Researcher: The target is a DUF971 domain-containing protein from Phycisphaerae.

Target sequence: MTHPAPTDIKAKRADGVLQITWPDGRVVCYPFKGIRIACACASCVDEFTGKRLLDPASIPDDIGIESMALVGAYAVRIRWTDGHDTGLYTWERLRSISGCGDA

Starting nanobody, numbered sequentially along the chain: QVQLVESGGGLVRTGGSLRLSCAASGSISSDNLMKWYRQAPGLQREWIATIYNSGGVYYASSVEGRFTGSRENEETVYLYLNNLEPEDTAVYYCEVFDFDRMPDYWGQGTQVTVSS

Predicted starting complex, target first:
């Protein structure tokens, strides 16, 4: 399984979306809230059962990204405006999140 | 405040080569992604290449094999344009995405003109 990195990333802060262009040319807009809800860290997902611990309704619609950092060639770590910073998102996982991009 | 400056454009003959440079001034994080685009008159801006801070480079299919991107450091990347054709005539732009601050910074562009 390859985990190809994006060819482009843009942060559209006014719209609250991260726009990602994938190697196949697909451009997908990911609402910040959608990314935040998809966090797979141990605080957000029970590592034993896989059940989501995070209540999506607890995340404000205007959640923002404070900063990001690359993790090797395979992932990005995101620090959120709610103080949550344990979220590591592989490119594969980001690609699997529903967005508003073209097929 | 970050400024991006492209340079290295010019007039070359078909089959010629150029090296473009993009240099960021000001504070930019080591976690960044520098991208090359081009825009010919009357056409949409076209993505050309993406250069990760880790050294990974991704190319548009239209230029793969002819163009080579490289990174000198966190602030500077190059784009080597080889075997140039008249269809490569465009203004070439650099853009940086700084993962820490997440801004969109663009340069003013550098003109490449390929004559037959």
């Amino acid at each position: 399984m390859t985990h190809p990195a994006p060819t482009d990333i843009k942060a559209k802060r006014a719209d609250g979306v991260l726009q990602i262009t994938w190697p196949d040319g697909r451009v997908v807009c990911y609402p910040f809230k959608g990314i935040r809800i998809a966090c797979a860290c141990a605080s957000c997902v029970d590592e034993f059962t896989g059940k989501r611990l995070l209540d999506p309704a607890s995340i404000p619609d205007d959640i923002g990204i404070e900063s990001m950092a690359l993790v090797g060639a395979y992932a990005v770590r995101i620090r959120w405006t709610d103080g949550h910073d344990t979220g590591l998102y592989t490119w594969e996982r980001l690609r699997s999140i529903s967005g508003c991009g073209d097929a | 405040q970050v400024q991006l400056v492209e340079s290295g454009g010019g007039l070359v003959r078909t089959g010629g080569s150029l090296r473009l440079s993009c240099a960021a001034s000001g504070s930019i994080s080591s976690d960044n992604l520098m991208k090359w685009y081009r825009q010919a008159p009357g056409l949409q801006r076209e993505w050309i290449a993406t250069i990760y801070n880790s050294g990974g480079v991704y190319y548009a299919s239209s230029v793969e094999g002819r163009f080579t991107g490289s990174r000198e450091n966190e602030e500077t990347v190059y784009l080597y344009l080889n075997n140039l054709e008249p269809e490569d005539t465009a203004v070439y732009y650099c853009e940086v995405f700084d993962f820490d601050r997440m801004p969109d910074y663009w340069g003013q562009g550098t003109q490449v003109t390929v004559s037959s």

Modeller: All the structures and effects here come from computational prediction, and none has been checked by experiment.

Researcher: What does M102L, in the binder's CDR3, do?

Modeller: Predicted affinity is about unchanged. Met102 lies against target Ala11, Ile65 and Met68. Leucine keeps Ile65 and Met68 but trades Ala11 for Arg13 and Ser67, so either medium-sized hydrophobic side chain seems to suit this patch. The starting design remains the reference, the best so far.

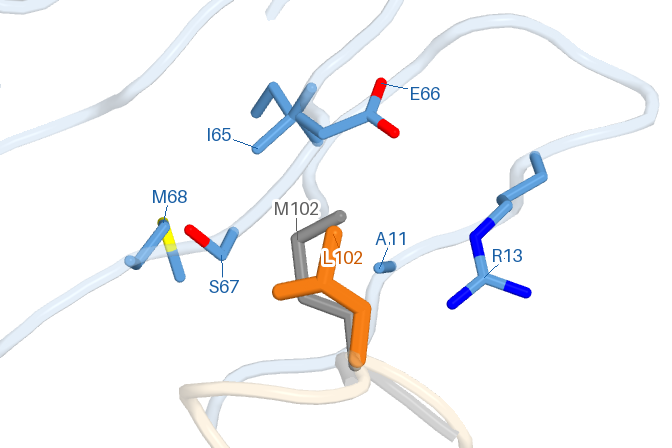
M102L near target Ala11, Arg13, Ile65 and Met68, with the old side chain gray, the new one orange and target residues blue. Throughout, dashed lines are the polar contacts of just the one model drawn; only those that persist from model to model count as bonds in the text.

Researcher: And Y52W, in CDR2?

Modeller: It is predicted to strengthen binding. Tyr52 touches target Ala5 and Leu70 and hydrogen-bonds to the Pro6 backbone. Tryptophan keeps all that while also resting against Pro6 and Trp91, so its larger ring probably covers this nonpolar surface more fully. Nearby, binder Tyr58 gains a hydrogen bond to the target's Ala5 backbone and contact with Pro6 and Pro23. This mutant becomes the reference.

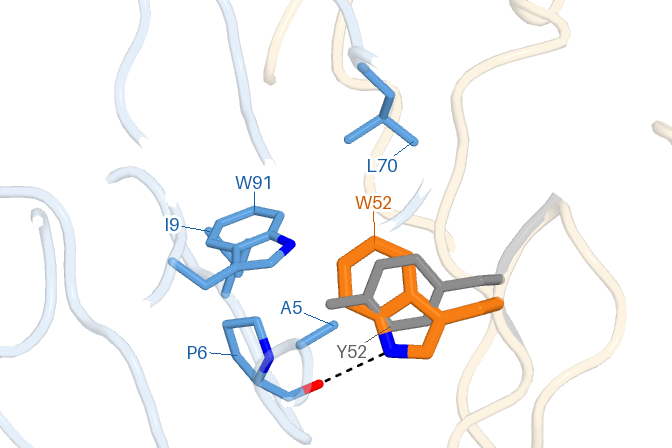
Y52W with target Ala5, Pro6, Ile9, Leu70 and Trp91.

Researcher: What about D100G, in CDR3?

Modeller: The score rates it level with the reference. Asp100 makes a backbone-to-backbone hydrogen bond with target Met68, whereas glycine only grazes Glu66, Ser67 and Met68. The aspartate side chain apparently contributes little, and even losing that bond has no clear cost. The reference keeps Asp100.

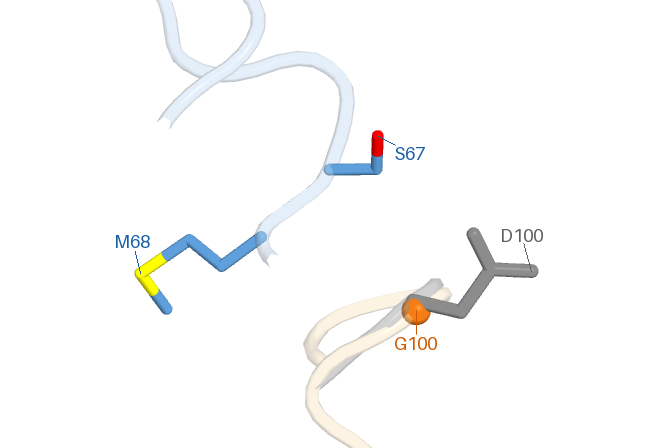
D100G beside target Ser67 and Met68.

Researcher: How does Y58N, in CDR2, compare?

Modeller: Predicted affinity falls. Tyr58 spreads across target Ala5, Pro6, Thr7 and Pro23 and hydrogen-bonds to the Ala5 backbone, but the shorter asparagine reaches only Thr7. Binder Trp52 also loses its bond to target Pro6, although binder Leu33 picks up target Ile9. Prolines stack well against aromatic rings, which may be why tyrosine suits this spot. Tyr58 stays.

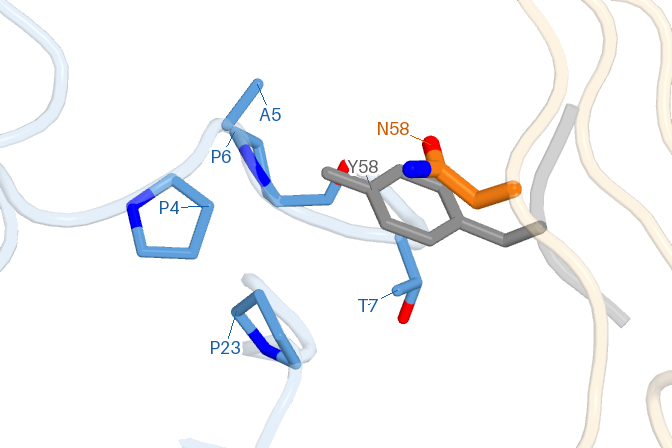
Y58N with target Pro4, Ala5, Pro6, Thr7 and Pro23.

Researcher: Suppose the CDR3 charge is reversed with R101E.

Modeller: That is predicted to destabilize the complex severely. The backbone of Arg101 hydrogen-bonds to target Arg13, while glutamate hardly meets that residue. Binder Tyr37 loses its hydrogen bonds to target Asp8 and Lys10, and binder Tyr58 leaves target Pro6. An acid near an arginine might look attractive, but no salt bridge forms. Perhaps the loop shifts, though the contacts don't fully explain so large a drop. Arg101 is retained.

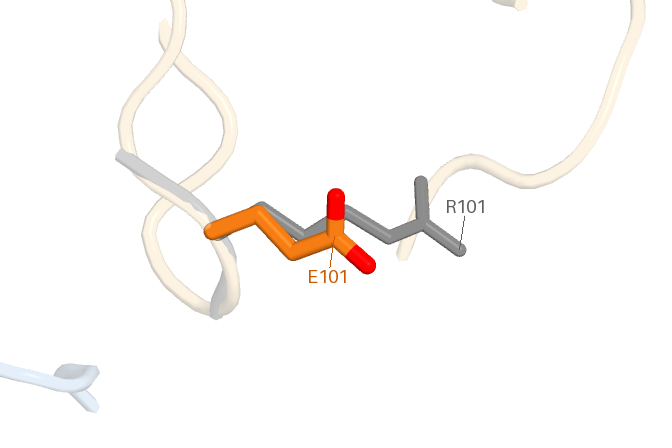
R101E, with no target residue close enough to be drawn.

Researcher: What happens with W52I/F97L/R101N, spanning CDR2 and CDR3?

Modeller: The mutant is far inferior by the score, and its placement on the target is uncertain. In the reference, Trp52 covers the target patch around Pro6 and Trp91, Phe97 lies across Ile9, Lys10, Ala11 and Met68, and Arg101 bonds to Arg13. Removing both rings could leave gaps, but no single mutation can be blamed. None is kept.

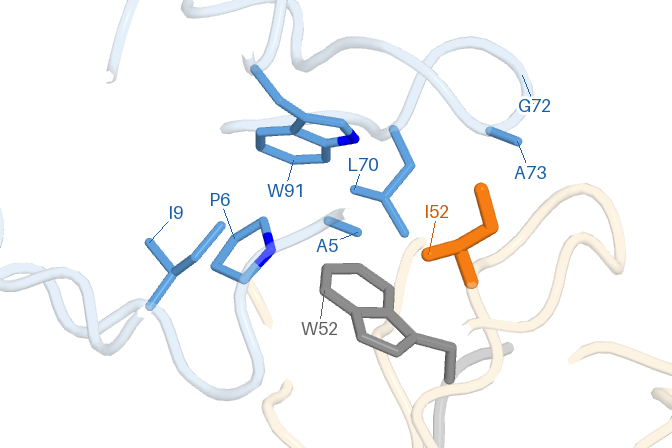
The W52I site, with target Ala5, Pro6, Ile9, Leu70 and Trp91.

Researcher: And T50L, in CDR2?

Modeller: Predicted affinity falls sharply. Thr50 both touches target Thr7 and hydrogen-bonds to its backbone. Leucine preserves the touch but has no hydroxyl for the bond. Binder Tyr58 also loses its hold on the target's Ala5 backbone, Pro6 and Pro23, while binder Leu33 gains target Ile9. An exposed backbone group probably needs a small polar partner here, so Thr50 stays.

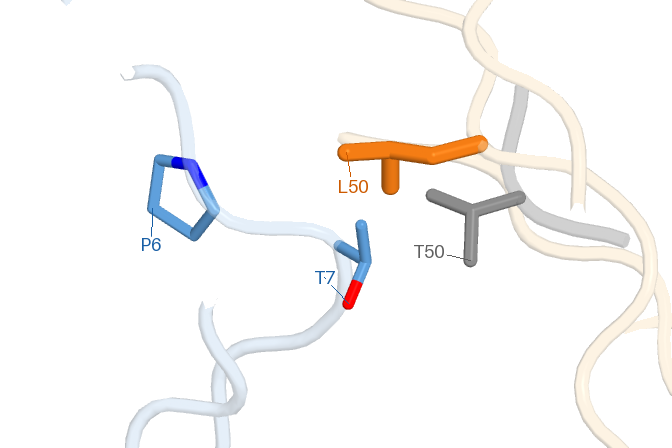
T50L beside target Pro6 and Thr7.

Researcher: F99Y adds just a hydroxyl in CDR3. What follows?

Modeller: It is predicted to weaken binding greatly, and the complex can no longer be modelled reliably. Phe99 sits among target Ile9, Met68, Leu70 and Val76, with its backbone hydrogen-bonded to that of Met68. Those side chains are all hydrophobic, so the hydroxyl would plausibly be crowded or buried without a partner. The reference keeps phenylalanine.

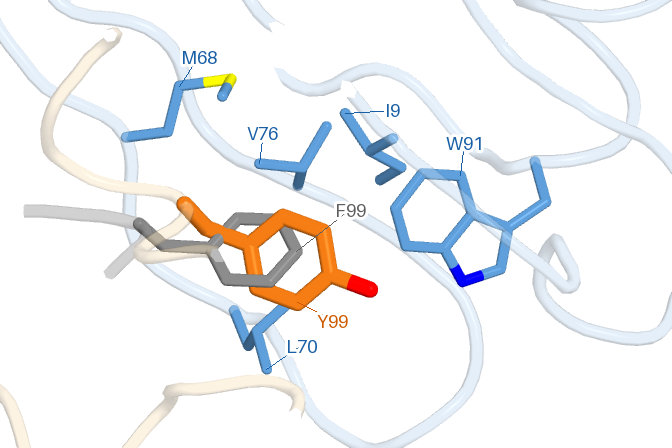
F99Y laid onto the earlier design's pose, with target Ile9, Met68, Leu70, Val76 and Trp91.

Researcher: What about D104F, toward the end of CDR3?

Modeller: This is predicted to diminish binding substantially, and no dependable binding arrangement emerges. Asp104 only brushes target Ala11, so its contacts don't explain the result. It may help shape the loop, or a bulky ring may not fit there. Asp104 remains.

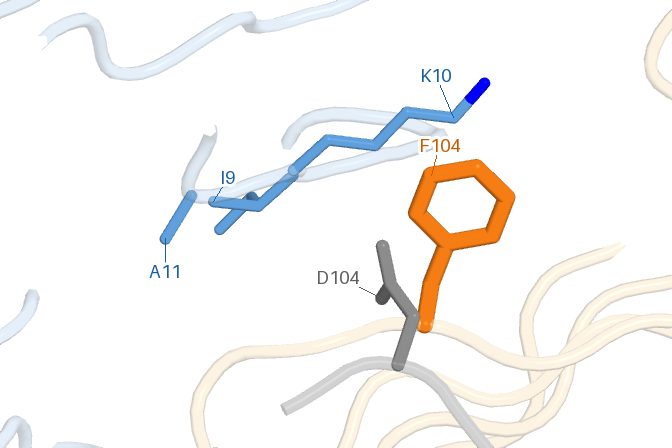
D104F near target Ile9, Lys10 and Ala11.

Researcher: How does F97Y/M102L/P103R, all in CDR3, fare?

Modeller: Predicted affinity rises. Tyr97 gives up the phenylalanine's contacts with target Ile9 and Met68, but stays against Lys10 and hydrogen-bonds to the Ala11 backbone. Leu102 keeps the methionine's target partners, Ala11, Arg13, Ile65 and Met68, and adds Glu66 and Ser67. Neither proline nor arginine at 103 makes lasting contact.

Further off, binder Asp31, Trp52 and Tyr58 gain target Ala69, Ile9 and Pro4, respectively. Tyr58 leaves Pro6, and binder Tyr37 loses its bonds to Asp8 and Lys10, which thus seem dispensable. M102L alone was neutral earlier, but the credit can't be divided here. All three mutations enter the reference.

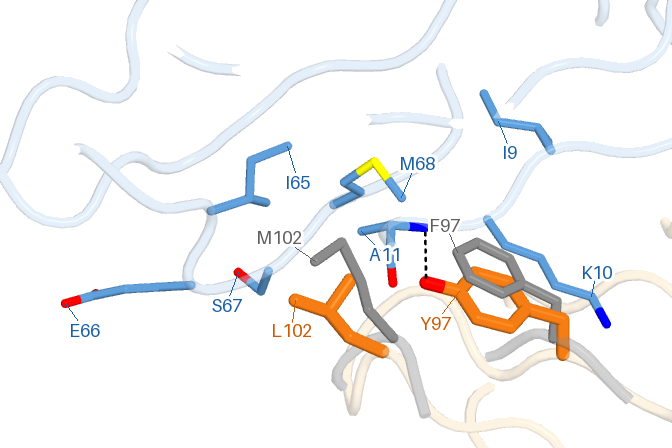
F97Y and M102L with target Lys10, Ala11 and Ile65 through Met68.

Researcher: What does D31Y do in CDR1?

Modeller: It is predicted to weaken binding. Both side chains rest against target Ala69 and Leu70, but only aspartate hydrogen-bonds to the Leu70 backbone. The ring finds no new partner in exchange, which suggests the short polar group is more useful than bulk. Asp31 stays.

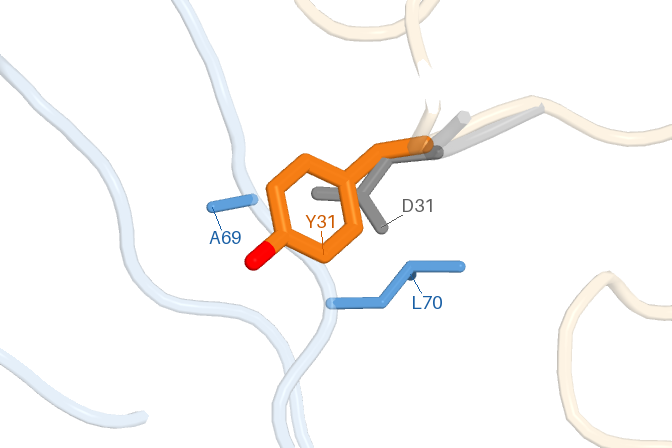
D31Y beside target Ala69 and Leu70.

Researcher: And L102F, back in CDR3?

Modeller: Predicted affinity drops steeply. Phenylalanine keeps target Ala11, Arg13, Ile65 and Ser67 but loses leucine's contacts with Glu66 and Met68. Although binder Asp104 now meets target Lys10, binder Trp52 and Tyr58 lose their bonds to the target backbone, and Tyr58 leaves Pro4. A site that accepts methionine and leucine may be too tight for a rigid ring, nudging the whole binder. Leu102 is retained.

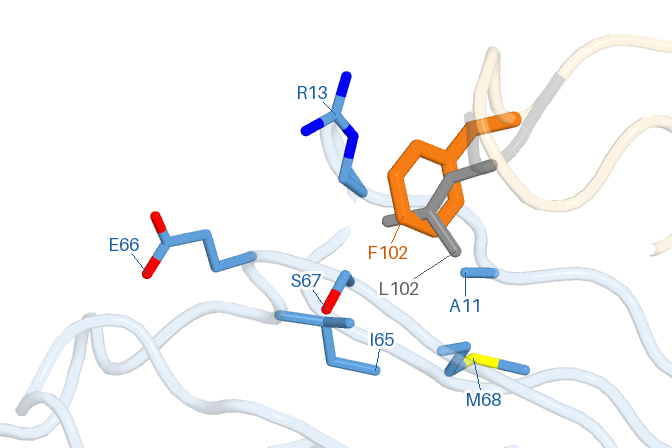
L102F with target Ala11, Arg13 and Ile65 through Met68.

Researcher: What comes of Y97L/D100Q/L102Y, in the same loop?

Modeller: The combination is predicted to destabilize the complex markedly, leaving the binder's position unresolved. It removes the Tyr97 group that bonds to target Ala11, alters Asp100, which only skims the target, and puts a ring in place of the well-seated Leu102. The last echoes L102F, but the separate effects are unknown. The reference is unchanged.

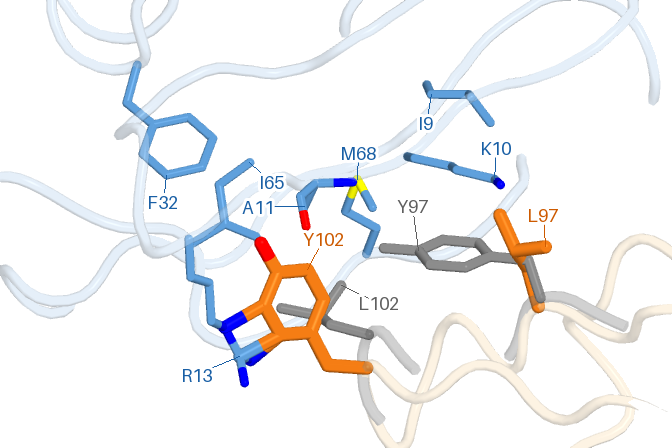
Y97L and L102Y with target Ile9, Lys10, Ala11, Arg13, Ile65 and Met68.

Researcher: What about Y97H on its own?

Modeller: By the score it is much inferior. Histidine still lies against target Lys10, and binder Asp104 gains contact there too, but the hydrogen bond to the Ala11 backbone disappears. The smaller, more polar ring probably offers neither tyrosine's reach nor the nonpolar coverage of the original phenylalanine. Tyr97 stays.

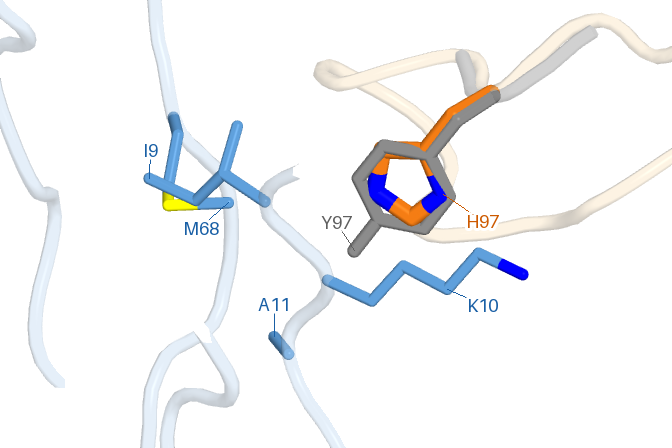
Y97H with target Ile9, Lys10, Ala11 and Met68.

Researcher: And S54V, in CDR2?

Modeller: It is predicted to boost binding. Ser54 only grazes target Ala73, and valine is similarly light against Gly72 and Ala73. A nonpolar group may sit more comfortably by this small loop, but such faint contacts don't really account for the gain. Val54 joins the reference.

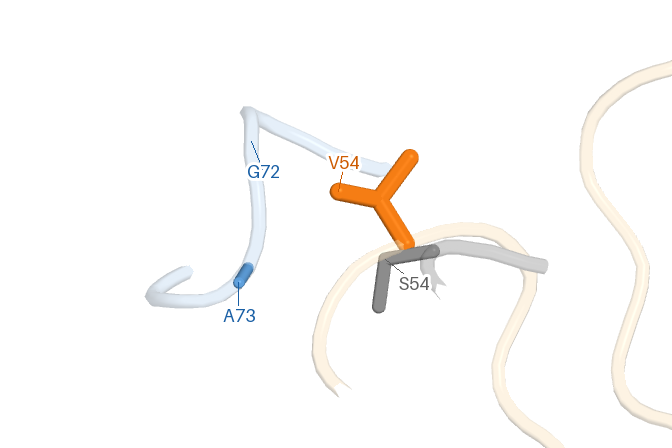
S54V near target Gly72 and Ala73.

Researcher: Does N32L, in CDR1, change anything?

Modeller: Predicted affinity holds roughly steady. Asn32 just brushes target Leu70, and leucine has no persistent contact. Binder Val54 settles against target Ala73 and binder Tyr97 against Met68, while binder Trp52 loses Ile9. Position 32 appears peripheral, and the reference keeps asparagine.

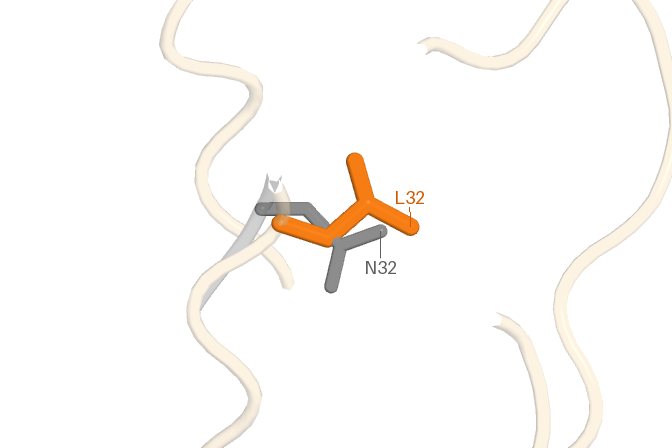
N32L, with no target residue near enough to be shown.

Researcher: How about W52F, in CDR2?

Modeller: This is predicted to diminish binding. Phenylalanine still meets target Ala5, Pro6, Leu70 and Trp91, but misses Ile9 and cannot hydrogen-bond to the Pro6 backbone as tryptophan and tyrosine do. Binder Tyr58 also loses Pro4 and its Ala5 bond, and binder Asp31 loosens against Leu70. Both ring size and a hydrogen-bond donor seem to count, so Trp52 remains.

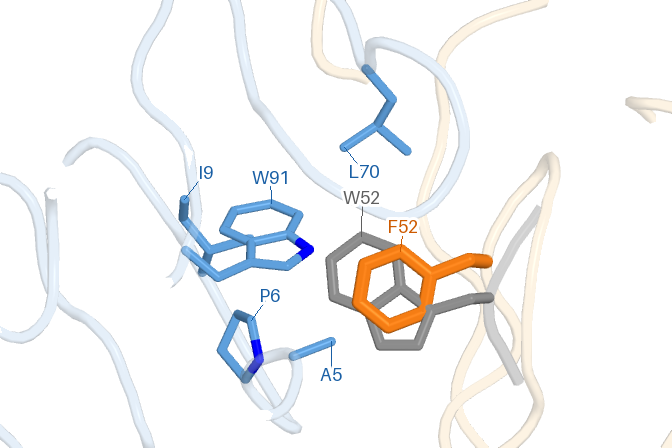
W52F with target Ala5, Pro6, Ile9, Leu70 and Trp91.

Researcher: And Y97D, in CDR3?

Modeller: Predicted affinity falls. Aspartate forms a salt bridge with target Lys10, but it also sits near the like-charged Asp8 and gives up tyrosine's ring contact and its bond to the Ala11 backbone. Binder Asp31 loosens against target Leu70, and binder Trp52 loses Ile9. Repulsion and lost contact likely outweigh the new ion pair, so Tyr97 stays.

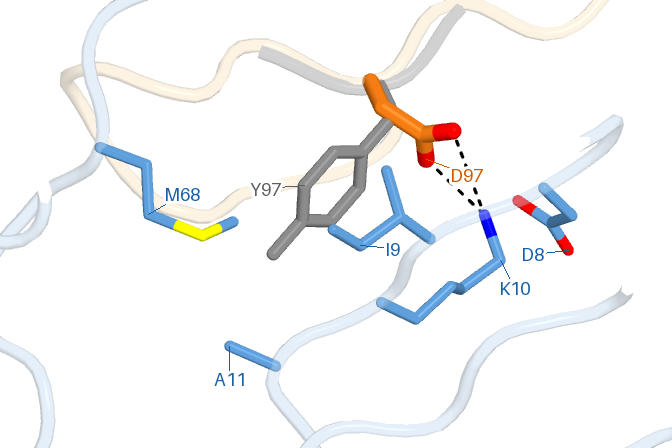
Y97D with target Asp8, Ile9, Lys10, Ala11 and Met68.

Researcher: Which design is best overall?

Modeller: The one carrying Y52W/S54V/F97Y/M102L/P103R. Its predicted affinity is far above that of the starting nanobody, and its interface is modelled with confidence.

Final sequence: QVQLVESGGGLVRTGGSLRLSCAASGSISSDNLMKWYRQAPGLQREWIATIWNVGGVYYASSVEGRFTGSRENEETVYLYLNNLEPEDTAVYYCEVYDFDRLRDYWGQGTQVTVSS

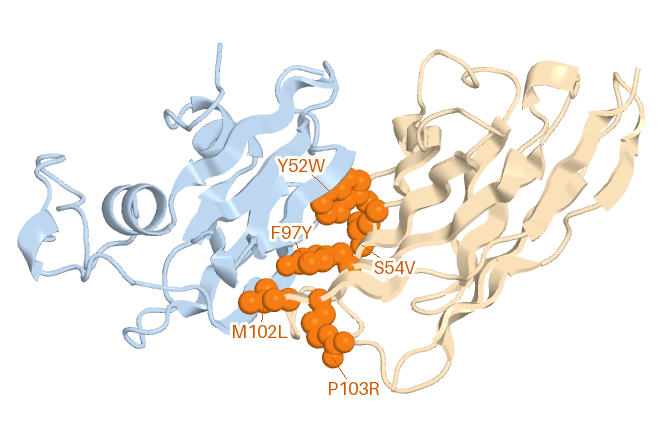
The whole final complex, with the target pale blue, the binder pale orange and the side chains that differ from the start as orange spheres.

Researcher: So what does this target want from a binder?

Modeller: The predictions favor hydrophobic side chains of the right size, combined with hydrogen bonds to the target's backbone. Binder Phe99 fits among target Ile9, Met68 and Leu70, and position 102 takes leucine or methionine beside Ile65 and Met68. Along the target's N-terminal stretch, they favor Trp52, Tyr58 and Tyr97, aromatics that bond to the backbone of Pro6, Ala5 and Ala11, respectively. The small polar Thr50 and Asp31 do the same for Thr7 and Leu70. Binder Trp47 also rests against Thr7, and Lys35 and Glu95 pair with target Asp8 and Lys10, though these binder positions were not varied.

Valine is preferred to serine at 54, while 32 and 100 tolerate the changes tried. The predictions argue against a hydroxyl on the ring at 99, an aromatic at 102, smaller side chains at 52, 58 or 97, and trading the hydrogen bonds at 31 or 50 for bulk. They also favor keeping Arg101 and Asp104, whose light contact with the target understates the cost of the replacements tried.